# Reading an antibody interface with a DUF768 protein

How does an antibody hold a surface where greasy and charged side chains lie side by side? On the DUF768 domain-containing protein from Acetobacteraceae, the site spans helices and adjoining loops, mixing small hydrophobic residues with acids, amides and an arginine. Covering nonpolar atoms is generally favorable, but polar groups that lose their water need new partners.

Target sequence: MTGEDIDEWLDSWIEAHHQNWGEPSQAVAACLADAEKSGISPRDLNDAANGDLETYLQEEAEAIAEASDEAPEGF

Starting antibody Fv: VH: QVQLVQSGAEVKKPGSSVKVSCKASGGTLTNVYIHWVRQAPGQGLEWMGEILPIIDYTDYNQRFKGRVTITADESTSTAYMELSSLRSEDTAVYYCARSLLMTRAPYIDIWGQGTLVTVSS VL: DIVMTQTPLSLSVTPGQPASISCRSSQSLVYSTGVNALHWYLQKPGQSPQLLIYEASKRASGVPDRFSGSGSGTDFTLKISRVEAEDVGVYYCMQTFSSRLTFGQGTKLEIK

Computed backbone of the complex, before any changes:
Amino acid sequence: MTGEDIDEWLDSWIEAHHQNWGEPSQAVAACLADAEKSGISPRDLNDAANGDLETYLQEEAEAIAEASDEAPEGF
Amino acid sequence: QVQLVQSGAEVKKPGSSVKVSCKASGGTLTNVYIHWVRQAPGQGLEWMGEILPIIDYTDYNQRFKGRVTITADESTSTAYMELSSLRSEDTAVYYCARSLLMTRAPYIDIWGQGTLVTVSS
Amino acid sequence: DIVMTQTPLSLSVTPGQPASISCRSSQSLVYSTGVNALHWYLQKPGQSPQLLIYEASKRASGVPDRFSGSGSGTDFTLKISRVEAEDVGVYYCMQTFSSRLTFGQGTKLEIK
């Protein structure tokens, strides 16, 4: 899987899950677990998130909320 | 402030197993890798494997495949490494070590004090 | 596995003199972000290894500024501008670019 493929996977995952994330630690764990099932190692996923998956997920969820006038629960 | 505290030295016979514990004192195993690294007398450092406890992800150096099992108990903040079918060549100091998941290049920042395992007939 | 090669394997240095240790990797250690996954450790006699330099050039907390790291890709250098008695021990480079971590062979530093 290329870095470009991992970026696309992560964007799709965020779009599908951002409304149901729950607490930040559970969102990170869920993303890591789903990525691992898709053949993406924890290191490769975290690298795609600029070294801080939790912050990346929060910033993307905030960006989605601003565009839609809705805020995800738990962020 | 976090420390990794390992179980005490062990003397083992060939063919037996050893299980070394590594307790995170002053912290948890949340969003960290725990690595196991060994050092035979007068030798360098050799990575054995790792665990990411949050998803129970493990990866092992193939040199040890089939003999090493790494586990963690998040409720006690303790990781374990079990090495089976011991040989005299397994005489070494065994370290646990931590790296943070949420870094761009997850370097080891904390090492345990080491556990001497001596395998002798 | 990524092979890490250190040179020299042994150094004997007069106190106050500089020292330099080289580490080469069998493949590039730089992420697309520009970050190098190469780190330096010191193991003092009878102690566990301790972090000196992370990400090729960043000093860990509490590490004196006489220690510096440089390099990128496959060639890396640790420098000690003025060696002191407490600097004796074995220096290791280590890569975290791959999921399977590997160390250099170590460089033993002694005082003349």

All structures and effects reported here come from computational prediction, not from measurement. Antibody residues are marked heavy or light and numbered sequentially along each chain. Each mutant is made from, and compared with, the template, meaning the best design so far.

## 1. What does histidine in place of heavy Tyr57 do?

The mutant is predicted to bind worse. The tyrosine, in CDR-H2, rests against target Glu36 and Pro42, whereas the histidine mutant cannot be placed reliably. A smaller, more polar ring may cover this patch less well. The starting design remains the template.

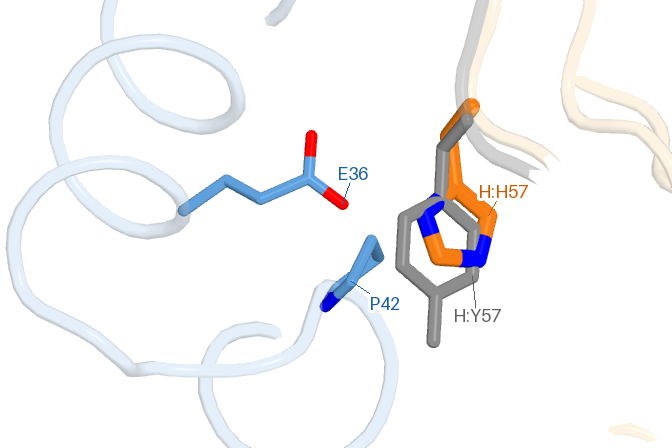
Histidine (orange) in place of heavy Tyr57 (gray), with target Glu36 and Pro42 in blue. Dashes in these pictures mark polar contacts in a single prediction; some don't hold up in repeat predictions, and the text doesn't count them.

## 2. How does asparagine in place of heavy Arg104 fare?

It is predicted to be damaging and is dropped. This CDR-H3 arginine hydrogen-bonds to the backbone of target Asn50 and lies against Gly51. Asparagine has less reach, but its modelled complex is too uncertain to show whether that matters.

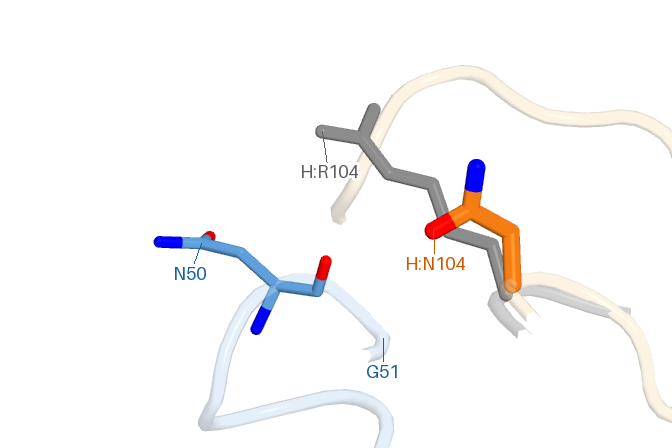
Asparagine in place of heavy Arg104, with target Asn50 and Gly51.

## 3. What follows from tryptophan in place of heavy Tyr57 and leucine in place of light Tyr31?

The pair is predicted to be advantageous, and this mutant becomes the template. Tryptophan keeps the packing against target Glu36 and Pro42, perhaps covering them more fully. In CDR-L1, leucine gives up the tyrosine's steady contact with target Asp47. Neither substitution can be credited alone.

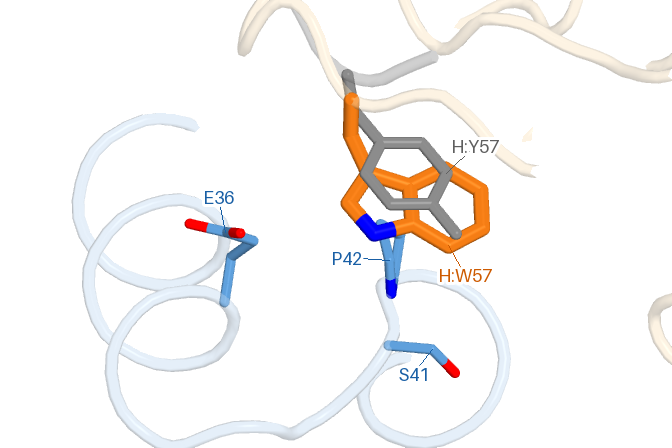
Tryptophan in place of heavy Tyr57, with target Glu36, Ser41 and Pro42.

## 4. What is the effect of arginine in place of heavy Met102?

Binding is predicted to be worse, so methionine stays. In CDR-H3 it lies against target Val28 and Glu54. Arginine forms salt bridges with target Asp52 and Glu54 and a hydrogen bond to Thr55, but leaves Val28, while heavy Pro106 parts from target Arg43. The new charge pairs may not repay the cost of shedding water and losing nonpolar contact.

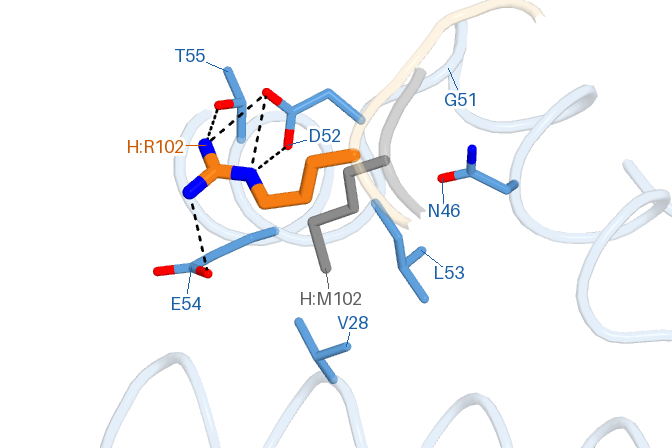
Arginine in place of heavy Met102, with target Val28, Asp52, Glu54 and Thr55.

## 5. What happens with proline in place of heavy Tyr33?

This mutant is predicted to bind far worse and is set aside. The CDR-H1 tyrosine hydrogen-bonds to the backbone of target Arg43, and with proline no dependable arrangement emerges. Proline removes both the aromatic ring and the hydroxyl, and it may also distort the loop.

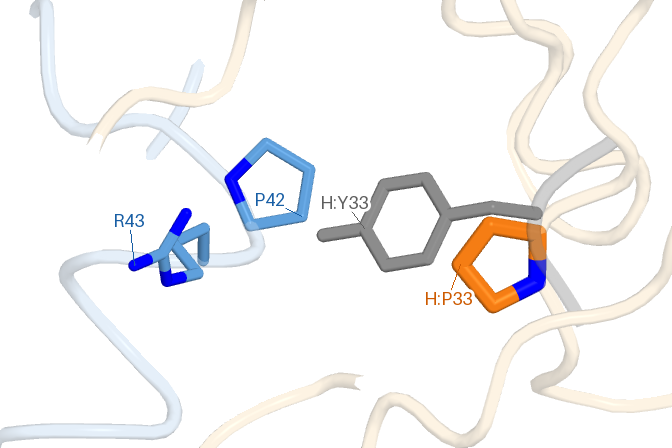
Proline in place of heavy Tyr33, with target Pro42 and Arg43.

## 6. How does valine in place of heavy Leu101 compare?

It is predicted to be severely damaging, and leucine is retained. The leucine's backbone, in CDR-H3, hydrogen-bonds to target Asn46, while the valine mutant has no trustworthy placement. Valine has the same backbone groups, so its shorter side chain, branched next to the main chain, may upset the loop's fit.

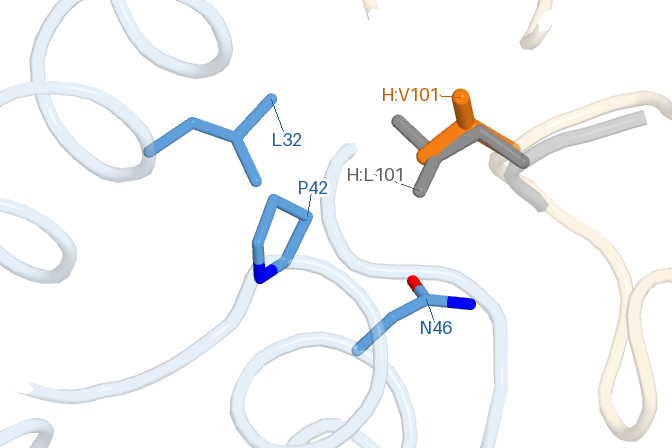
Valine in place of heavy Leu101, with target Leu32, Pro42 and Asn46.

## 7. What comes of glutamine in place of both heavy Glu50 and light Thr96?

Predicted binding is much worse, and neither is kept. Heavy Glu50, in CDR-H2, forms a salt bridge with target Arg43 that neutral glutamine cannot. In CDR-L3, where threonine only grazes that arginine, light Gln96 and Phe97 gain hydrogen bonds to it through their backbones. The lost charge pair is the likely cause, though the two substitutions are not separated.

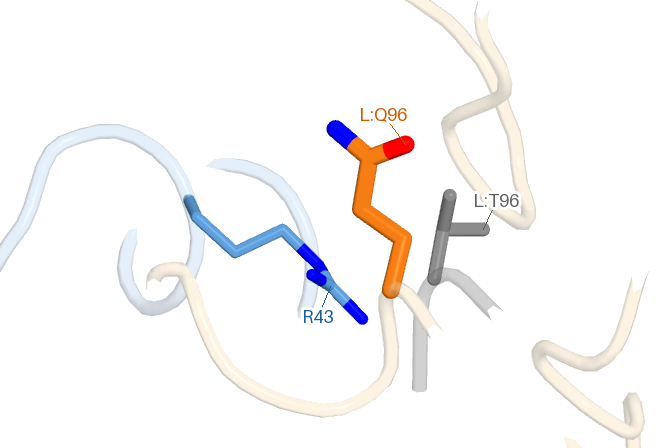
Glutamine in place of light Thr96, with target Arg43.

## 8. What does leucine in place of heavy Met102 do?

The mutant is predicted to bind better and takes over as the template. Packing shifts from target Val28 and Glu54 to Leu53. Meanwhile, light Ser32 gains a hydrogen bond to target Asp47, and light Thr33 meets target Asn50. Both gains also appear with arginine at heavy 102, so the compact leucine-to-leucine contact is the more plausible explanation.

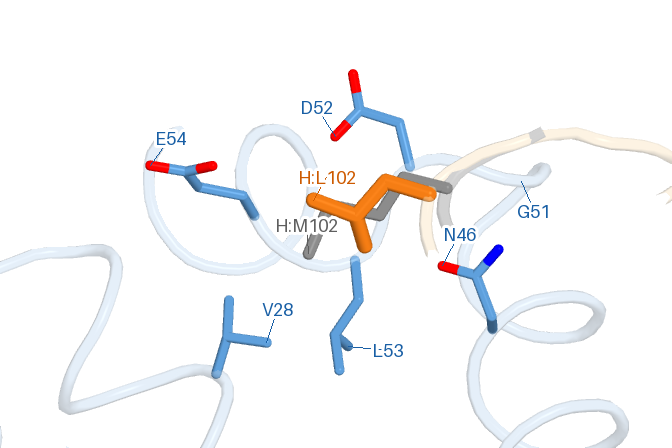
Leucine in place of heavy Met102, with target Val28, Leu53 and Glu54.

## 9. How does valine in place of heavy Tyr33 fare?

It is predicted to be highly damaging, leaving the template unchanged. Here the tyrosine lies against target Pro42 and Arg43, while the valine complex is too uncertain to read. As with proline, a small side chain probably cannot fill the ring's space.

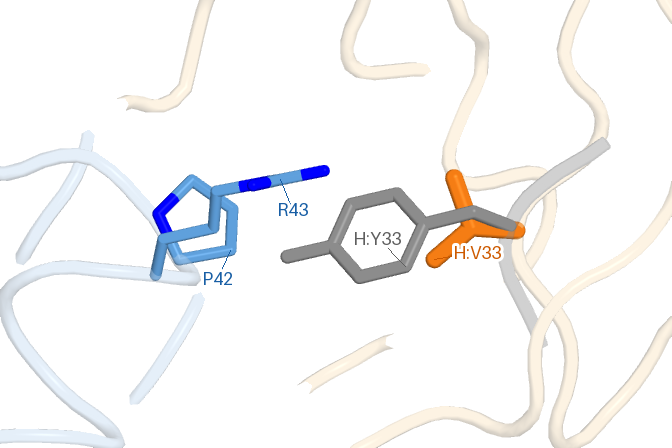
Valine in place of heavy Tyr33, with target Pro42 and Arg43.

## 10. What follows from histidine in place of heavy Leu102 and tryptophan in place of light Ser98?

The pair is predicted to bind far worse and is discarded. Histidine spreads beyond target Leu53 to Val28, Asp52 and Glu54, and hydrogen-bonds to the Leu53 backbone. In CDR-L3, serine brushes target Arg43, but tryptophan finds no lasting partner. Either a partly buried polar ring or poorly housed bulk could be responsible.

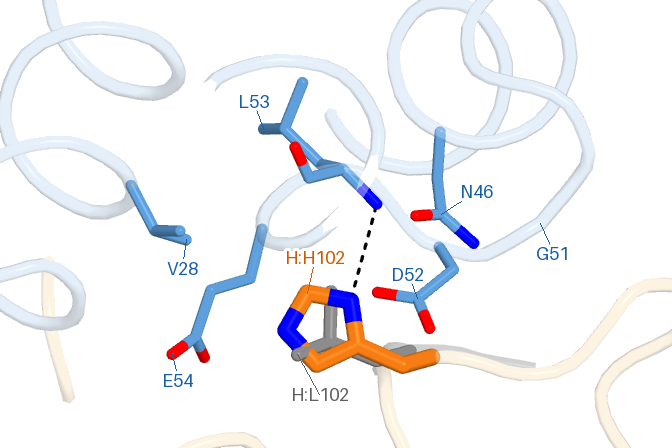
Histidine in place of heavy Leu102, with target Val28, Asp52, Leu53 and Glu54.

## 11. What about phenylalanine in place of heavy Leu102 and isoleucine in place of light Leu31?

Together they are predicted to be damaging, so both leucines stay. Phenylalanine adds target Val28, Asp52 and Glu54 to the Leu53 contact, while either residue at light 31 only skims target Asp47. The ring may crowd the acidic loop, although the light-chain substitution could contribute.

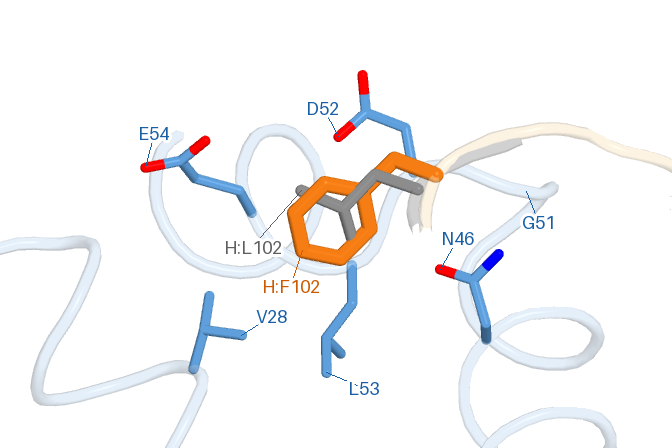
Phenylalanine in place of heavy Leu102, with target Val28, Asp52, Leu53 and Glu54.

## 12. What is the effect of tryptophan in place of light Ser99?

Much worse binding is predicted, and serine remains. Both residues make only marginal contact with target Arg43 from CDR-L3, but in the mutant heavy Tyr33 loses its packing against that arginine. The bulky indole may disturb how its neighbors fit around the target side chain.

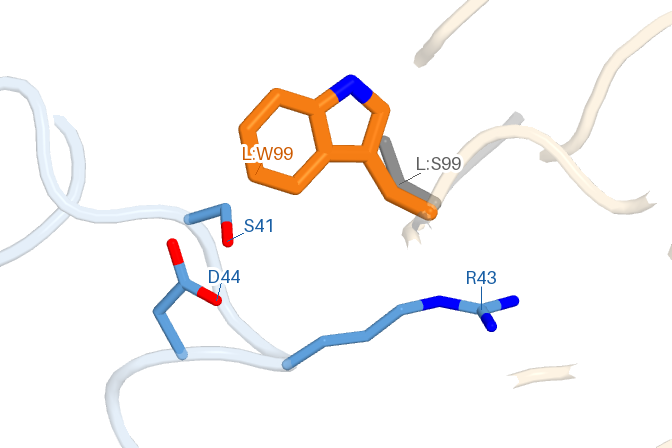
Tryptophan in place of light Ser99, with target Ser41, Arg43 and Asp44.

## 13. What happens with proline in place of heavy Arg104?

This substitution is predicted to be advantageous and enters the template. By now the arginine only brushes target Asn50 and Gly51. Proline grazes Gly51 alone, and heavy Pro106 loses its contact with target Arg43, so contacts do not explain the gain. Proline may hold CDR-H3 in a suitable shape, a restraint that the earlier asparagine would not supply.

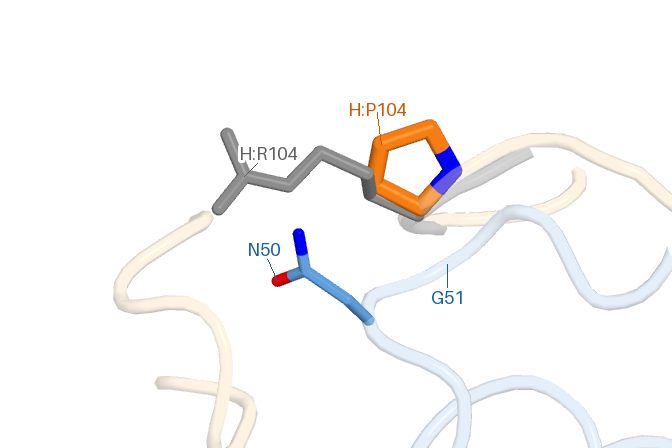
Proline in place of heavy Arg104, with target Asn50 and Gly51.

## 14. How do tryptophan in place of heavy Tyr33 and tyrosine in place of heavy Ile54 fare?

They are predicted to be strongly damaging and are not carried forward. Tryptophan lies against target Pro42 and Arg43 but lacks the hydrogen bond to the Arg43 backbone. In CDR-H2, the new tyrosine keeps target Ala29 and trades Leu32 for a hydrogen bond to the Ser25 backbone. Either enlargement could spoil the fit.

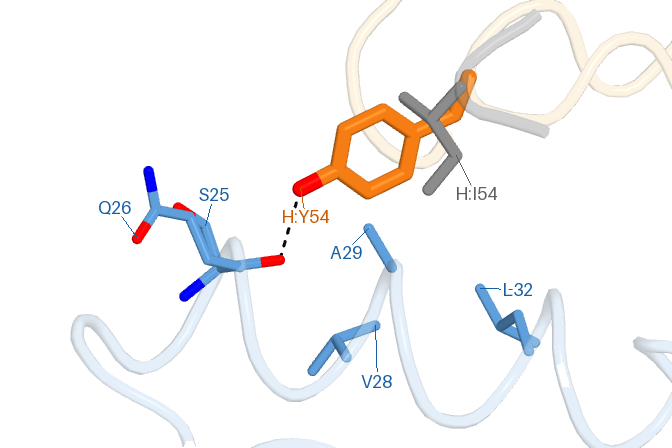
Tyrosine in place of heavy Ile54, with target Ser25, Ala29 and Leu32.

## 15. What comes of phenylalanine in place of heavy Tyr33 and methionine in place of light Ser99?

The mutant is predicted to bind far worse, so the template stands. Both original residues contact target Arg43, whereas phenylalanine settles on target Pro42 and methionine on Ser41. Heavy Leu101 gains packing against target Pro42 and Asn46, apparently without compensating. Losing the tyrosine hydroxyl's hydrogen bond is a plausible cause, but methionine may share the blame.

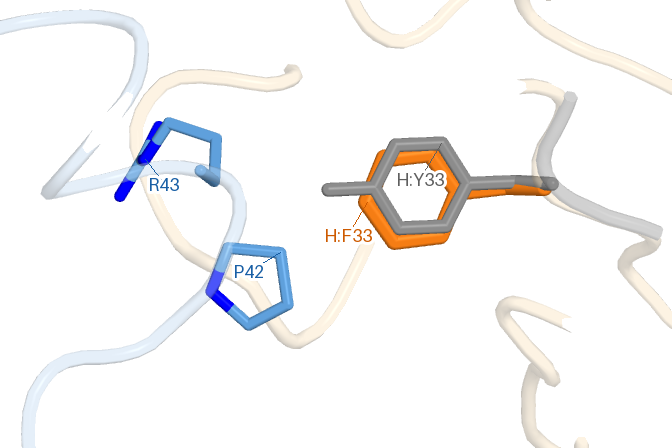
Phenylalanine in place of heavy Tyr33, with target Pro42 and Arg43.

## 16. What about leucine in place of heavy Ile54 and proline in place of light Arg100?

Better binding is predicted, and both join the template. Leucine keeps target Ala29 but lets go of Leu32. Neither residue at light 100, in CDR-L3, steadily touches the target, yet packing against target Arg43 passes from light Ser99 to light Leu101. Proline may reshape that loop, though each substitution's share is unknown.

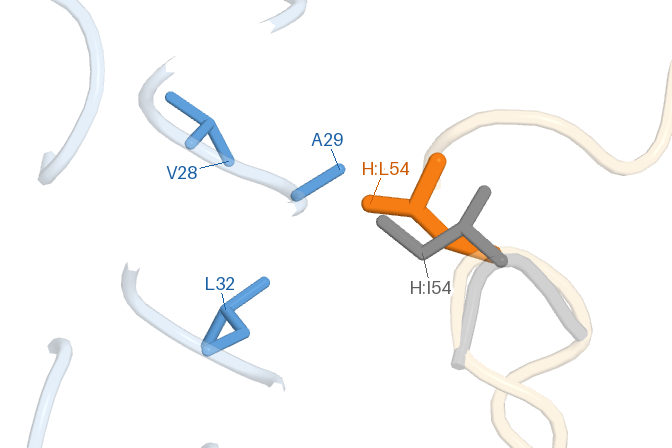
Leucine in place of heavy Ile54, with target Val28, Ala29 and Leu32.

## 17. How does glutamine in place of heavy Pro104 compare?

It is predicted to bind worse, so proline stays. Glutamine adds faint contacts with target Asp47 and Asn50 to the one with Gly51. Heavy Leu101 and Pro106 gain packing, but heavy Tyr33 loses its hydrogen bond to target Arg43, and light Leu31 and Ser32 each lose a contact with target Asp47. These scattered shifts fit a role for proline in setting loop shape.

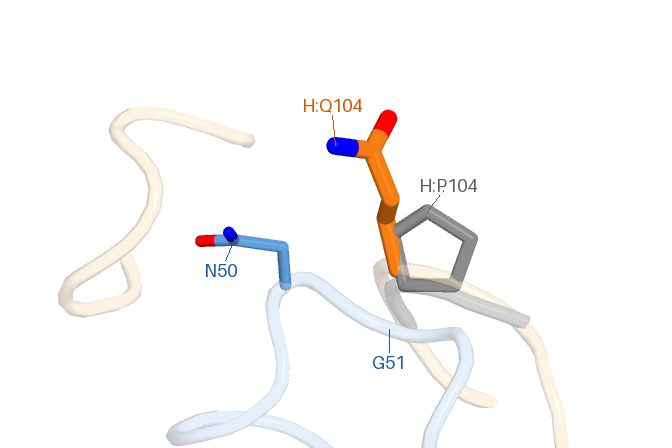
Glutamine in place of heavy Pro104, with target Asn50 and Gly51.

## 18. What does tyrosine in place of light Phe97 do?

It is predicted to be tolerated, with essentially no change, and the template keeps phenylalanine. Neither CDR-L3 ring makes sustained contact with the target, so the added hydroxyl probably has little to act on.

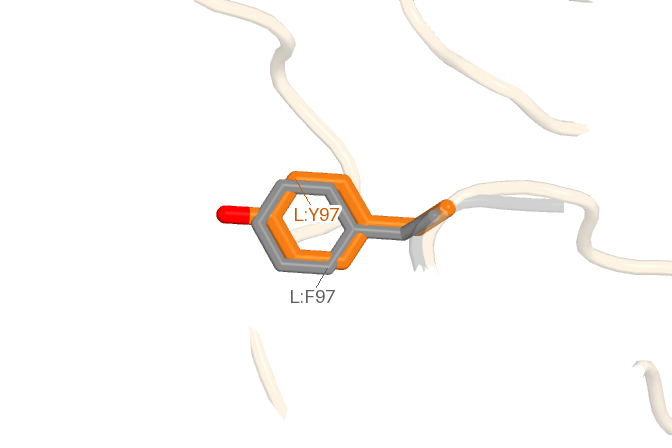
Tyrosine in place of light Phe97, with no target residue near enough to draw.

## What this target wants from a binder

The best design is mutant 16, which has a confidently modelled interface and is predicted to bind far better than the start. It carries heavy Leu54, Trp57, Leu102 and Pro104, with light Leu31 and Pro100.

Final sequence: VH: QVQLVQSGAEVKKPGSSVKVSCKASGGTLTNVYIHWVRQAPGQGLEWMGEILPLIDWTDYNQRFKGRVTITADESTSTAYMELSSLRSEDTAVYYCARSLLLTPAPYIDIWGQGTLVTVSS VL: DIVMTQTPLSLSVTPGQPASISCRSSQSLVLSTGVNALHWYLQKPGQSPQLLIYEASKRASGVPDRFSGSGSGTDFTLKISRVEAEDVGVYYCMQTFSSPLTFGQGTKLEIK

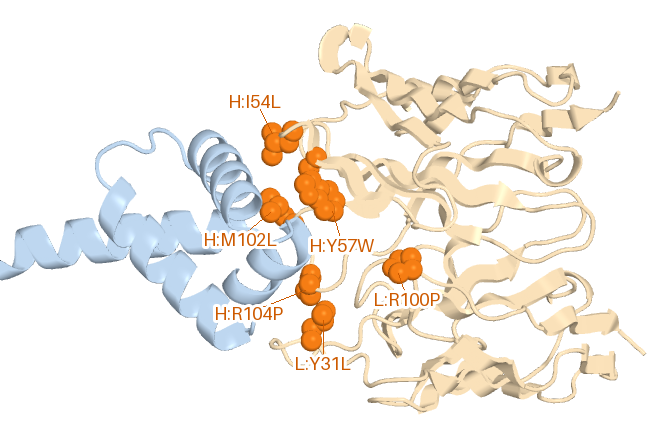
The final complex, with the target pale blue, the antibody pale orange and side chains that differ from the start as orange spheres.

The predictions favor a close fit around target Pro42 and Arg43. That means an acid at heavy 50 for the salt bridge and tyrosine at heavy 33 for both packing and a hydrogen bond. A large aromatic at heavy 57 covers target Glu36 and Pro42, while heavy Leu52 and light Leu101 complete the enclosure.

On the hydrophobic patch, they favor medium-sized aliphatic side chains: heavy Leu54 and Ile55 together cover target Ala29, Leu32 and Ala33, and heavy Leu102 meets target Leu53. Along the polar edge, the backbones of heavy Leu101 and Thr103 bond to target Asn46, the latter also to Gly51, with proline preferred at heavy 104. Light Leu31, Ser32 and Thr33 cover target Asp47 and Asn50.

The predictions argue against small residues at heavy 33, valine at heavy 101, arginine at heavy 102 and tryptophan at light 99. With less certainty, because the substitutions come in pairs, they also disfavor neutralizing heavy 50 or putting rings at heavy 54 and 102. Overall, they favor side chains that fit and that preserve the arrangement around target Arg43 over those that merely touch more of the target.